An isoleucine on a helix of the bacterial sulfur reduction protein DsrE marks the site considered here. Together with a glycine and nearby leucines it forms a nonpolar patch, bordered by glutamates, a histidine and an arginine. The binder is a helical miniprotein of 63 residues. All structures and binding outcomes described here are computed, not measured.

Target sequence: MNESTAICRRILVLARNEPEEAMRVAAGLTIIGHELELVFMHRPLTEDEAESEHAELLELCEIVPKTTVEGMREHFTLLDSQALAALISESERVISL

Starting binder sequence: SRSERLAELAIKFFKMEAKKTKDEDKKKIIEEMVEAIEEALENGDENIEELIEADYEDFEKIQ

Modelled complex:
């Protein structure tokens, strides 16, 4: 069976309520060949979330997260409403967690 | 080294899932997936990406 025939999707994961699960899902979709974007929303990550092994997963996926949360702008690119809408429009699938 | 990065990702992903799993039977299955990927990586198996995708599909079934 030829894995190179699998279709790569551009998928956006919106991390609203479950950022660790969002990171895990993004890693899983990367494993099976999709292109992932990840946006942290609603609130800053807790210390446990920010220091989890999930950051290493994202590095291996080559995912550079973005955020709509002002308090995280020093760690991630901050998206305003227009930038977020553009990212959503460019995505073939949007998953909210 | 695309395949090597993918293997590193899958190994870490499954090790983290194994740590979270309280069901001993499921944990052992996931640990065997890790061992298979590690062996394929060490041996330079050219089918490692197919192994990883198959393991991910099996992982989802046992969740």
């Amino acid at each position: 069976m030829n894995e190179s025939t699998a279709i790569c999707r551009r998928i956006l994961v919106l991390a609203r309520n479950e950022p660790e699960e969002a990171m895990r899902v993004a890693a899983g979709l990367t494993i099976i060949g999709h292109e992932l974007e990840l946006v942290f929303m609603h609130r800053p990550l807790t210390e446990d979330e920010a220091e989890s092994e999930h950051a290493e997963l994202l590095e291996l996926c080559e995912i550079v997260p973005k955020t709509t949360v002002e308090g995280m702008r020093e760690h991630f690119t901050l998206l305003d409403s227009q930038a977020l809408a553009a990212l959503i429009s460019e995505s073939e699938r949007v998953i909210s967690l | 080294s695309r395949s090597e990065r993918l293997a590193e990702l899958a190994i870490k992903f499954f090790k983290m899932e194994a740590k979270k799993t309280k069901d001993e039977d499921k944990k052992k299955i996931i640990e065997e997936m890790v061992e298979a990927i590690e062996e394929a990586l060490e041996n330079g198996d050219e089918n490692i990406e197919e192994l990883i995708e198959a393991d991910y599909e099996d992982f989802e079934k046992i969740q």

The binder's first helix lies across the patch, with L6, L9 and F13 against target I31, and Y56 joins them from the third helix. Each mutant is made from the parent sequence, meaning the best design so far, and its substitutions are carried forward only if predicted binding improves.

## Mutant 1: positions 6, 9 and 17

The substitutions are L to F at position 6, L to R at position 9 and E to D at position 17, and predicted binding falls sharply. In the parent sequence, binder L6 touches target I31, L9 sits among target T30, I31, L60 and C61, and E17 forms a salt bridge with target R24. The mutant cannot be placed reliably on the target. Burying a charge at position 9 is a plausible cause, although the effects of the three changes cannot be separated.

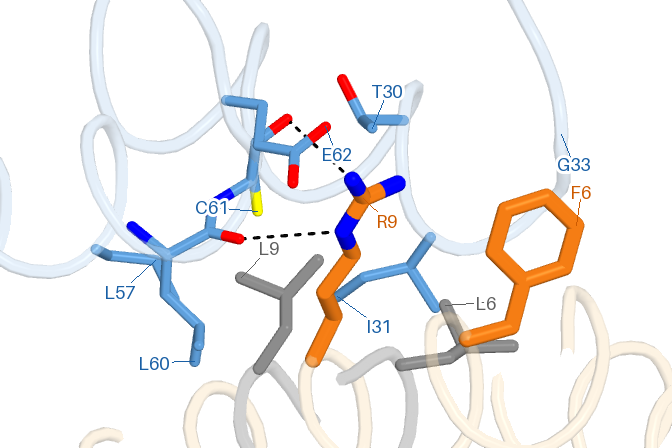
L to R at position 9 and L to F at position 6, with old side chains in gray, new ones in orange, and target residues including T30, I31, L60 and C61 in blue. Here and below, any dashes link polar atoms that lie close in one sampled model; a bond that most other predictions lack is treated as absent in the text.

## Mutant 2: position 20

The predicted outcome of K to E at position 20 is a loss of binding. Binder K20, in the first helix, lies near the like charge of target R24, so a reversal might seem helpful. Yet E20 finds no lasting partner, and binder K12 loses its salt bridge and packing with target E53. Another carboxylate may be unwelcome beside a site already rich in glutamates.

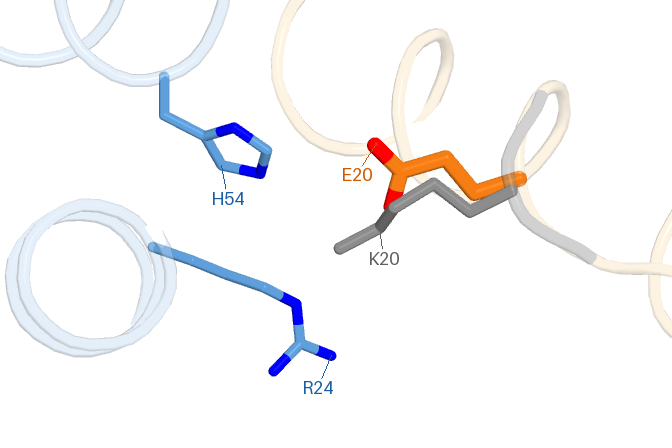
K to E at position 20, with target R24 and H54.

## Mutant 3: position 58

The binder with D to Q at position 58 is expected to bind more avidly than the parent sequence. Neither side chain at this third-helix position makes a persistent contact with the target, so the contacts do not explain the gain. Q58 becomes part of the parent sequence.

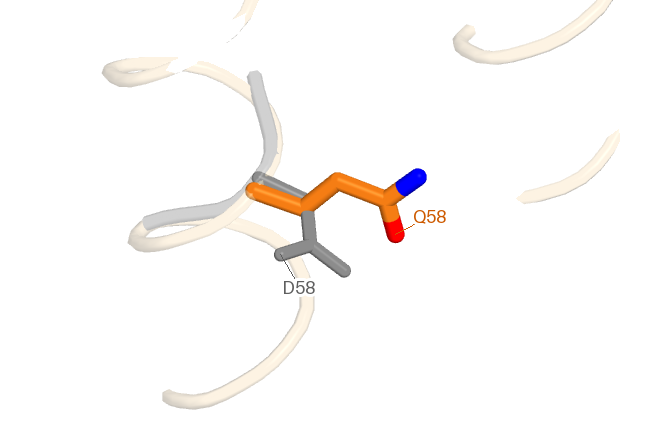
D to Q at position 58, with no target residue near enough to be drawn.

## Mutant 4: position 56

Judged against the parent sequence, Y to N at position 56 greatly diminishes predicted binding. The tyrosine covers target G28, I31 and I32, whereas asparagine gives up that packing for a hydrogen bond to the backbone of I31. Elsewhere, binder R5 gains contact with target L60, and binder K12 loses its salt bridge to target E53. A glycine leaves room on a helix surface for a flat ring, which a small amide probably cannot replace.

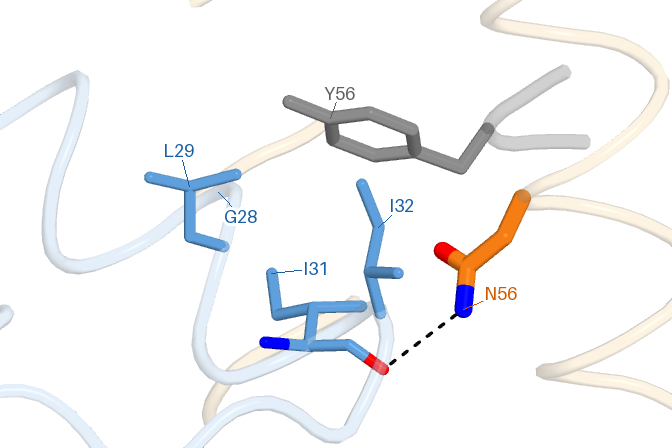
Y to N at position 56, with target G28, L29, I31 and I32.

## Mutant 5: position 8

With E to I at position 8, predicted binding stays about level. Binder E8, in the first helix, only grazes target L60, while isoleucine rests against it. Binder L9 also reaches target L57, but the salt bridge from binder K12 to target E53 disappears. These changes may offset one another or simply matter little, and E8 is retained.

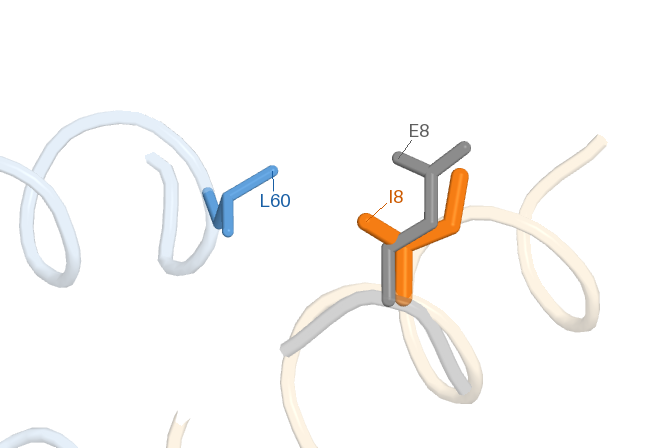
E to I at position 8, with target L60.

## Mutant 6: position 8 again

The computed outcome of E to D at position 8 is essentially no change in binding. Aspartate keeps the charge on a shorter side chain and, like glutamate, merely brushes target L60. Since both acidic and nonpolar residues are tolerated, this position appears peripheral.

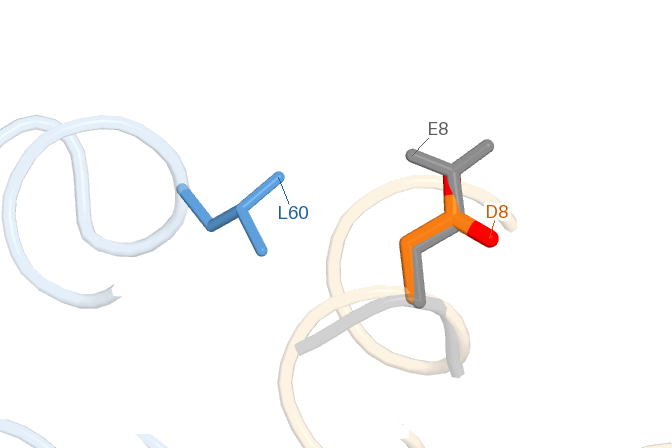
E to D at position 8, with target L60.

## Mutant 7: positions 5, 12 and 20

The binder with R to G at position 5, K to Y at position 12 and K to N at position 20 is predicted to bind far less avidly than the parent sequence. Glycine removes the salt bridge from binder R5 to target E62. Tyrosine preserves the packing of K12 against target L57 and L60, but not its salt bridges to target E53 and E56, and N20 scarcely reaches target E53.

Binder A10 and F14 now meet target I31, while L9 leaves target T30 and E17 loses its salt bridge to target R24. Lost charge pairing and glycine's low helix propensity may both contribute, but no single substitution can be blamed.

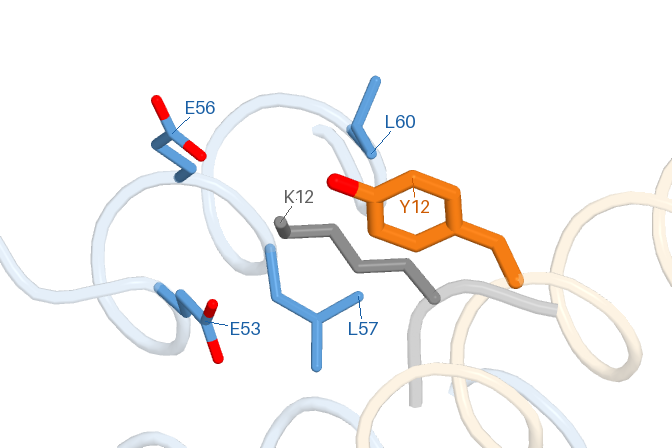
K to Y at position 12, with target E53, E56, L57 and L60.

## Mutant 8: positions 5, 6 and 9

Relative to the parent sequence, R to W at position 5 with L to W at positions 6 and 9 confers much weaker predicted binding. The original residues meet target E62 and the nonpolar surface formed by T30, I31, L60 and C61. No dependable bound arrangement emerges for the mutant, so its contacts are unknown. Three neighboring indole rings may be too bulky for the helix to seat.

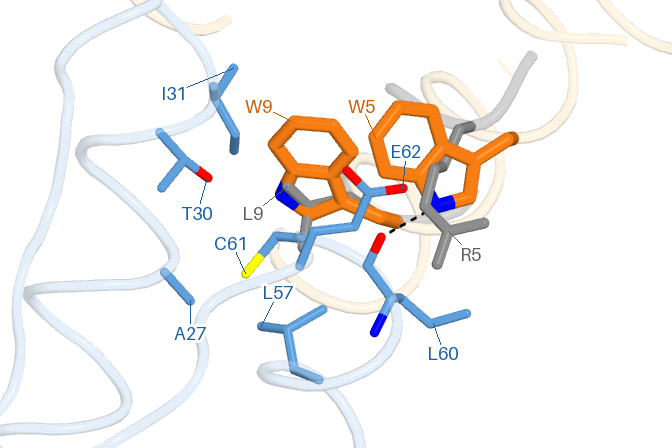
L to W at position 9 and R to W at position 5, with target residues including I31, L60, C61 and E62.

## Mutant 9: position 9

The substitution is L to V at position 9, and predicted binding moves downward. Valine still touches target I31, L60 and C61 but no longer reaches T30, and binder K12 loses its salt bridge to target E53. Nonpolar character alone seems insufficient: the shorter, β-branched valine probably fills this space less well than leucine and is less suited to a helix.

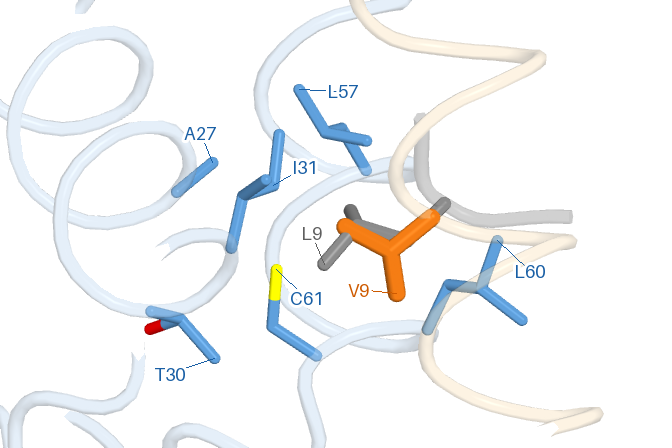
L to V at position 9, with target residues including T30, I31, L60 and C61.

## Mutant 10: position 5

The modelled outcome of R to A at position 5 is little change in binding. Binder R5 lies against target E62 and forms a salt bridge with it, and alanine does neither. That pairing therefore appears dispensable, as salt bridges exposed to water often are. With no gain, the parent sequence keeps R5.

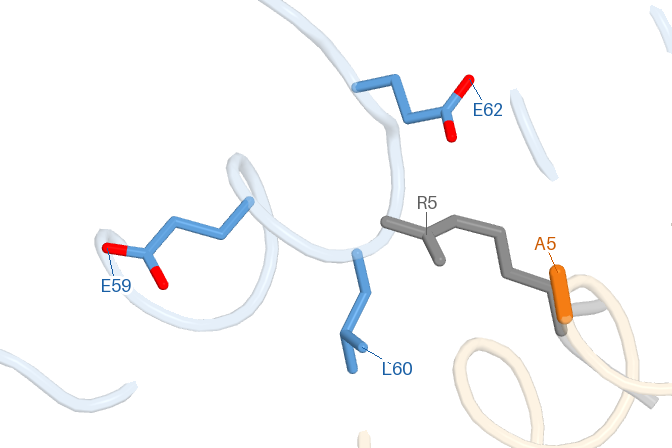
R to A at position 5, with target E59, L60 and E62.

## Mutant 11: position 16

The binder with M to I at position 16 is expected to bind more tightly than the parent sequence. Both side chains pack from the first helix against target E53, H54 and L57. Around them, binder R5 gains contact with target L60, and L9 with target L57. Binder K12 loses its salt bridge to target E53 and its packing against E56, and binder E17 loses its salt bridge to target R24.

The less flexible isoleucine may seat the helix better on the target's leucines, outweighing the lost charge pairs. The K12 bridge to target E53 is evidently not essential, which cautions against blaming earlier losses on it. I16 joins Q58 in the parent sequence.

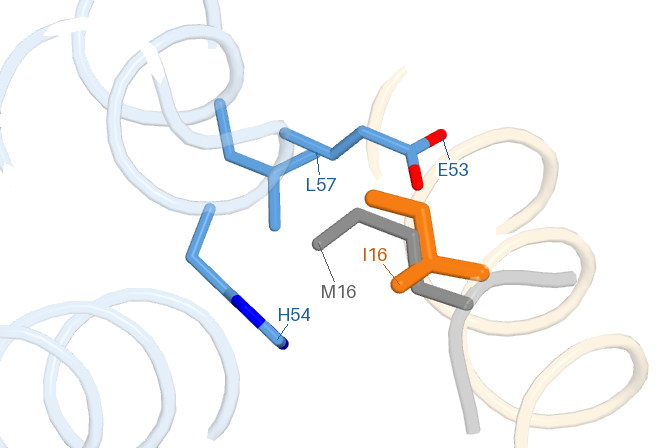
M to I at position 16, with target E53, H54 and L57.

## Mutant 12: positions 2, 19 and 56

Judged against the parent sequence, R to E at position 2, K to L at position 19 and Y to F at position 56 together confer no appreciable change in predicted binding. The glancing contact of binder R2 with target G33 disappears, as does the salt bridge from K19 to target E53. Packing shifts along the first helix: positions 5 and 8 lose it, while K12, E17 and K20 gain it with target E56, R24 and H54, respectively.

Phenylalanine covers target G28, I31 and I32 just as tyrosine does. Set beside the asparagine mutant, this suggests that the ring matters more than the hydroxyl, though compensation among the substitutions is possible. None is kept.

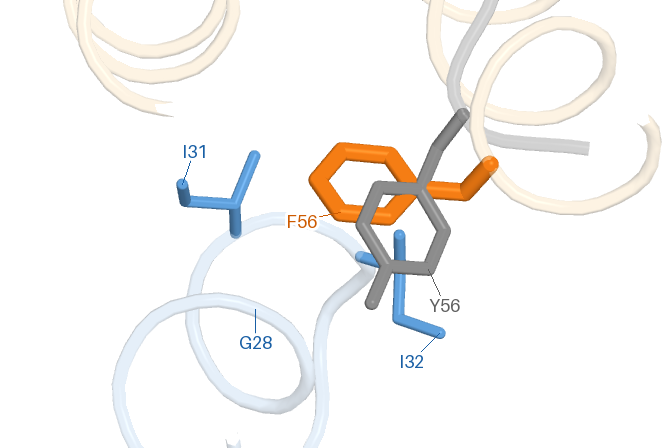
Y to F at position 56, with target G28, I31 and I32.

## Mutant 13: position 13

With F to W at position 13, predicted binding declines. Tryptophan keeps the contacts of phenylalanine with target R24, A27, G28, I31 and L57 and adds a hydrogen bond to the R24 backbone, but binder K12 loses its salt bridge to target E56. Among these neighbors, accommodating the larger ring may cost more than the new bond returns. The parent sequence is unchanged.

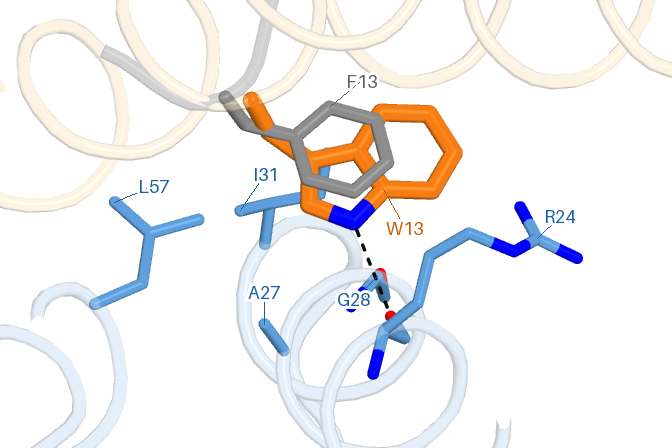
F to W at position 13, with target R24, A27, G28, I31 and L57.

## Mutant 14: position 53

The predicted outcome of E to V at position 53 of the binder is about the same binding as before. This third-helix glutamate has no regular partner on the target, and valine only skims target I31. So slight a touch probably buries too little surface to matter, and the substitution is not retained.

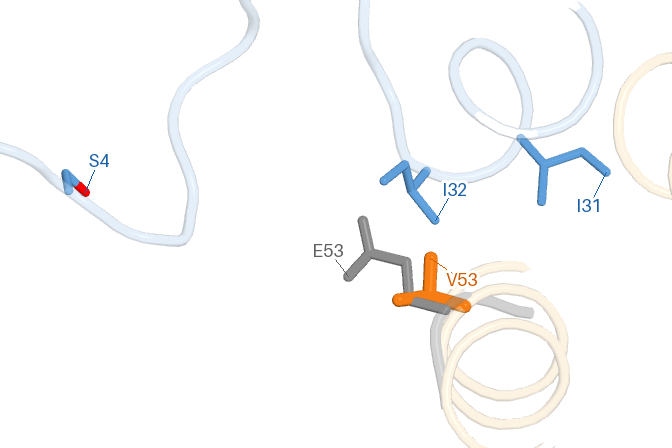
E to V at binder position 53, with target S4, I31 and I32.

## Mutant 15: positions 13, 17 and 31

The binder with F to W at position 13, E to N at position 17 and E to Q at position 31 is predicted to bind more avidly than the parent sequence. W13 again donates a hydrogen bond to the backbone of target R24, and it packs against A27, G28, I31 and L57. Binder N17 hydrogen bonds to target R24, whereas E17 in the parent sequence bonds to target H54. Binder position 31, in the second helix, has no stable target contact before or after.

Binder K20 now lies along target R24 and forms a salt bridge with target E21, and binder Y56 hydrogen bonds to the backbone of target G28. Packing is lost between R5 and target E62 and between L9 and target T30. Because W13 alone is unfavorable, context evidently matters. The shorter N17 may let the ring and target R24 settle together, although its effect is not isolated. All three substitutions are carried forward.

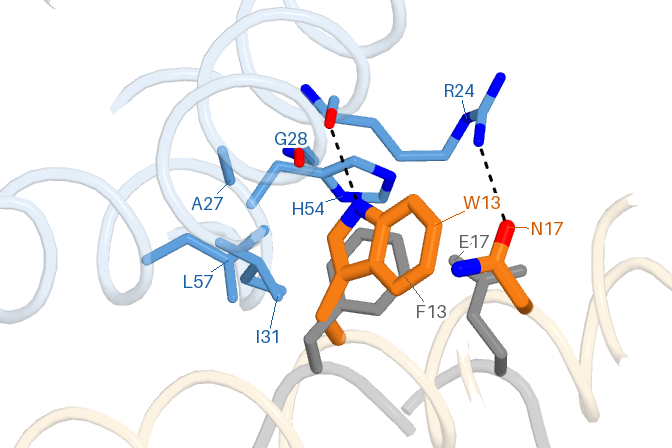
F to W at position 13 and E to N at position 17, with target R24, A27, G28, I31, H54 and L57.

## Mutant 16: position 17

Compared with the parent sequence, N to W at position 17 confers greatly diminished predicted binding. The hydrogen bond to target R24 gives way to packing against R24, H54 and L57, and the binder shifts on the target. Binder L6, L9 and K20 gain contacts with target G33, T30 and E53, respectively, while R5 and E8 leave target L60 and R5 loses its salt bridge to target E62. A second indole one turn from W13 probably crowds the helix out of position, and N17 stays.

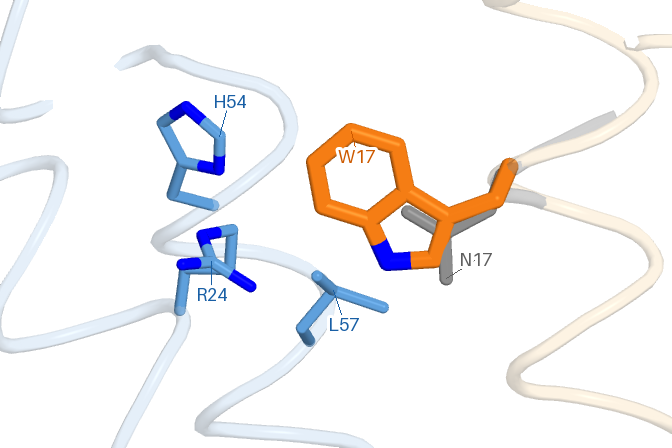
N to W at position 17, with the old binder superimposed on the new pose beside target R24, H54 and L57.

## The resulting design

The best design overall is mutant 15, which differs from the start by W13, I16, N17, Q31 and Q58. It is predicted to bind far better than the starting binder, and its interface is modelled with confidence.

Final binder sequence: SRSERLAELAIKWFKINAKKTKDEDKKKIIQEMVEAIEEALENGDENIEELIEADYEQFEKIQ

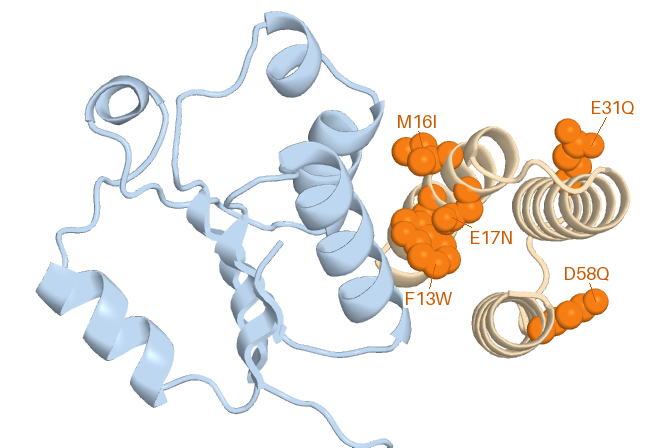
The whole final complex, with the target in pale blue, the binder in pale orange and side chains that differ from the start as orange spheres.

The predictions favor a nonpolar core formed by binder positions 9, 13, 16 and 56. Leucine suits position 9, between target I31 and L60, and isoleucine suits position 16, against target H54 and L57. Positions 13 and 56 call for aromatic rings over target G28 and I31. Tyrosine, or probably phenylalanine, serves at 56, while tryptophan at 13 is favored only in company with N17 and Q31. Around this core, the predictions favor a small polar residue at 17 facing target R24, lysine at 20 near target E21 and, less certainly, lysine at 12 near target E56. Q58 helps for reasons the contacts do not reveal, and binder positions 5, 8 and 53 tolerate the single substitutions tried.

The predictions argue against shortening L9, removing the ring at 56, and placing glutamate at 20 or tryptophan at 17. Charge or great bulk at position 9 also looks unfavorable, although that evidence comes only from combined substitutions.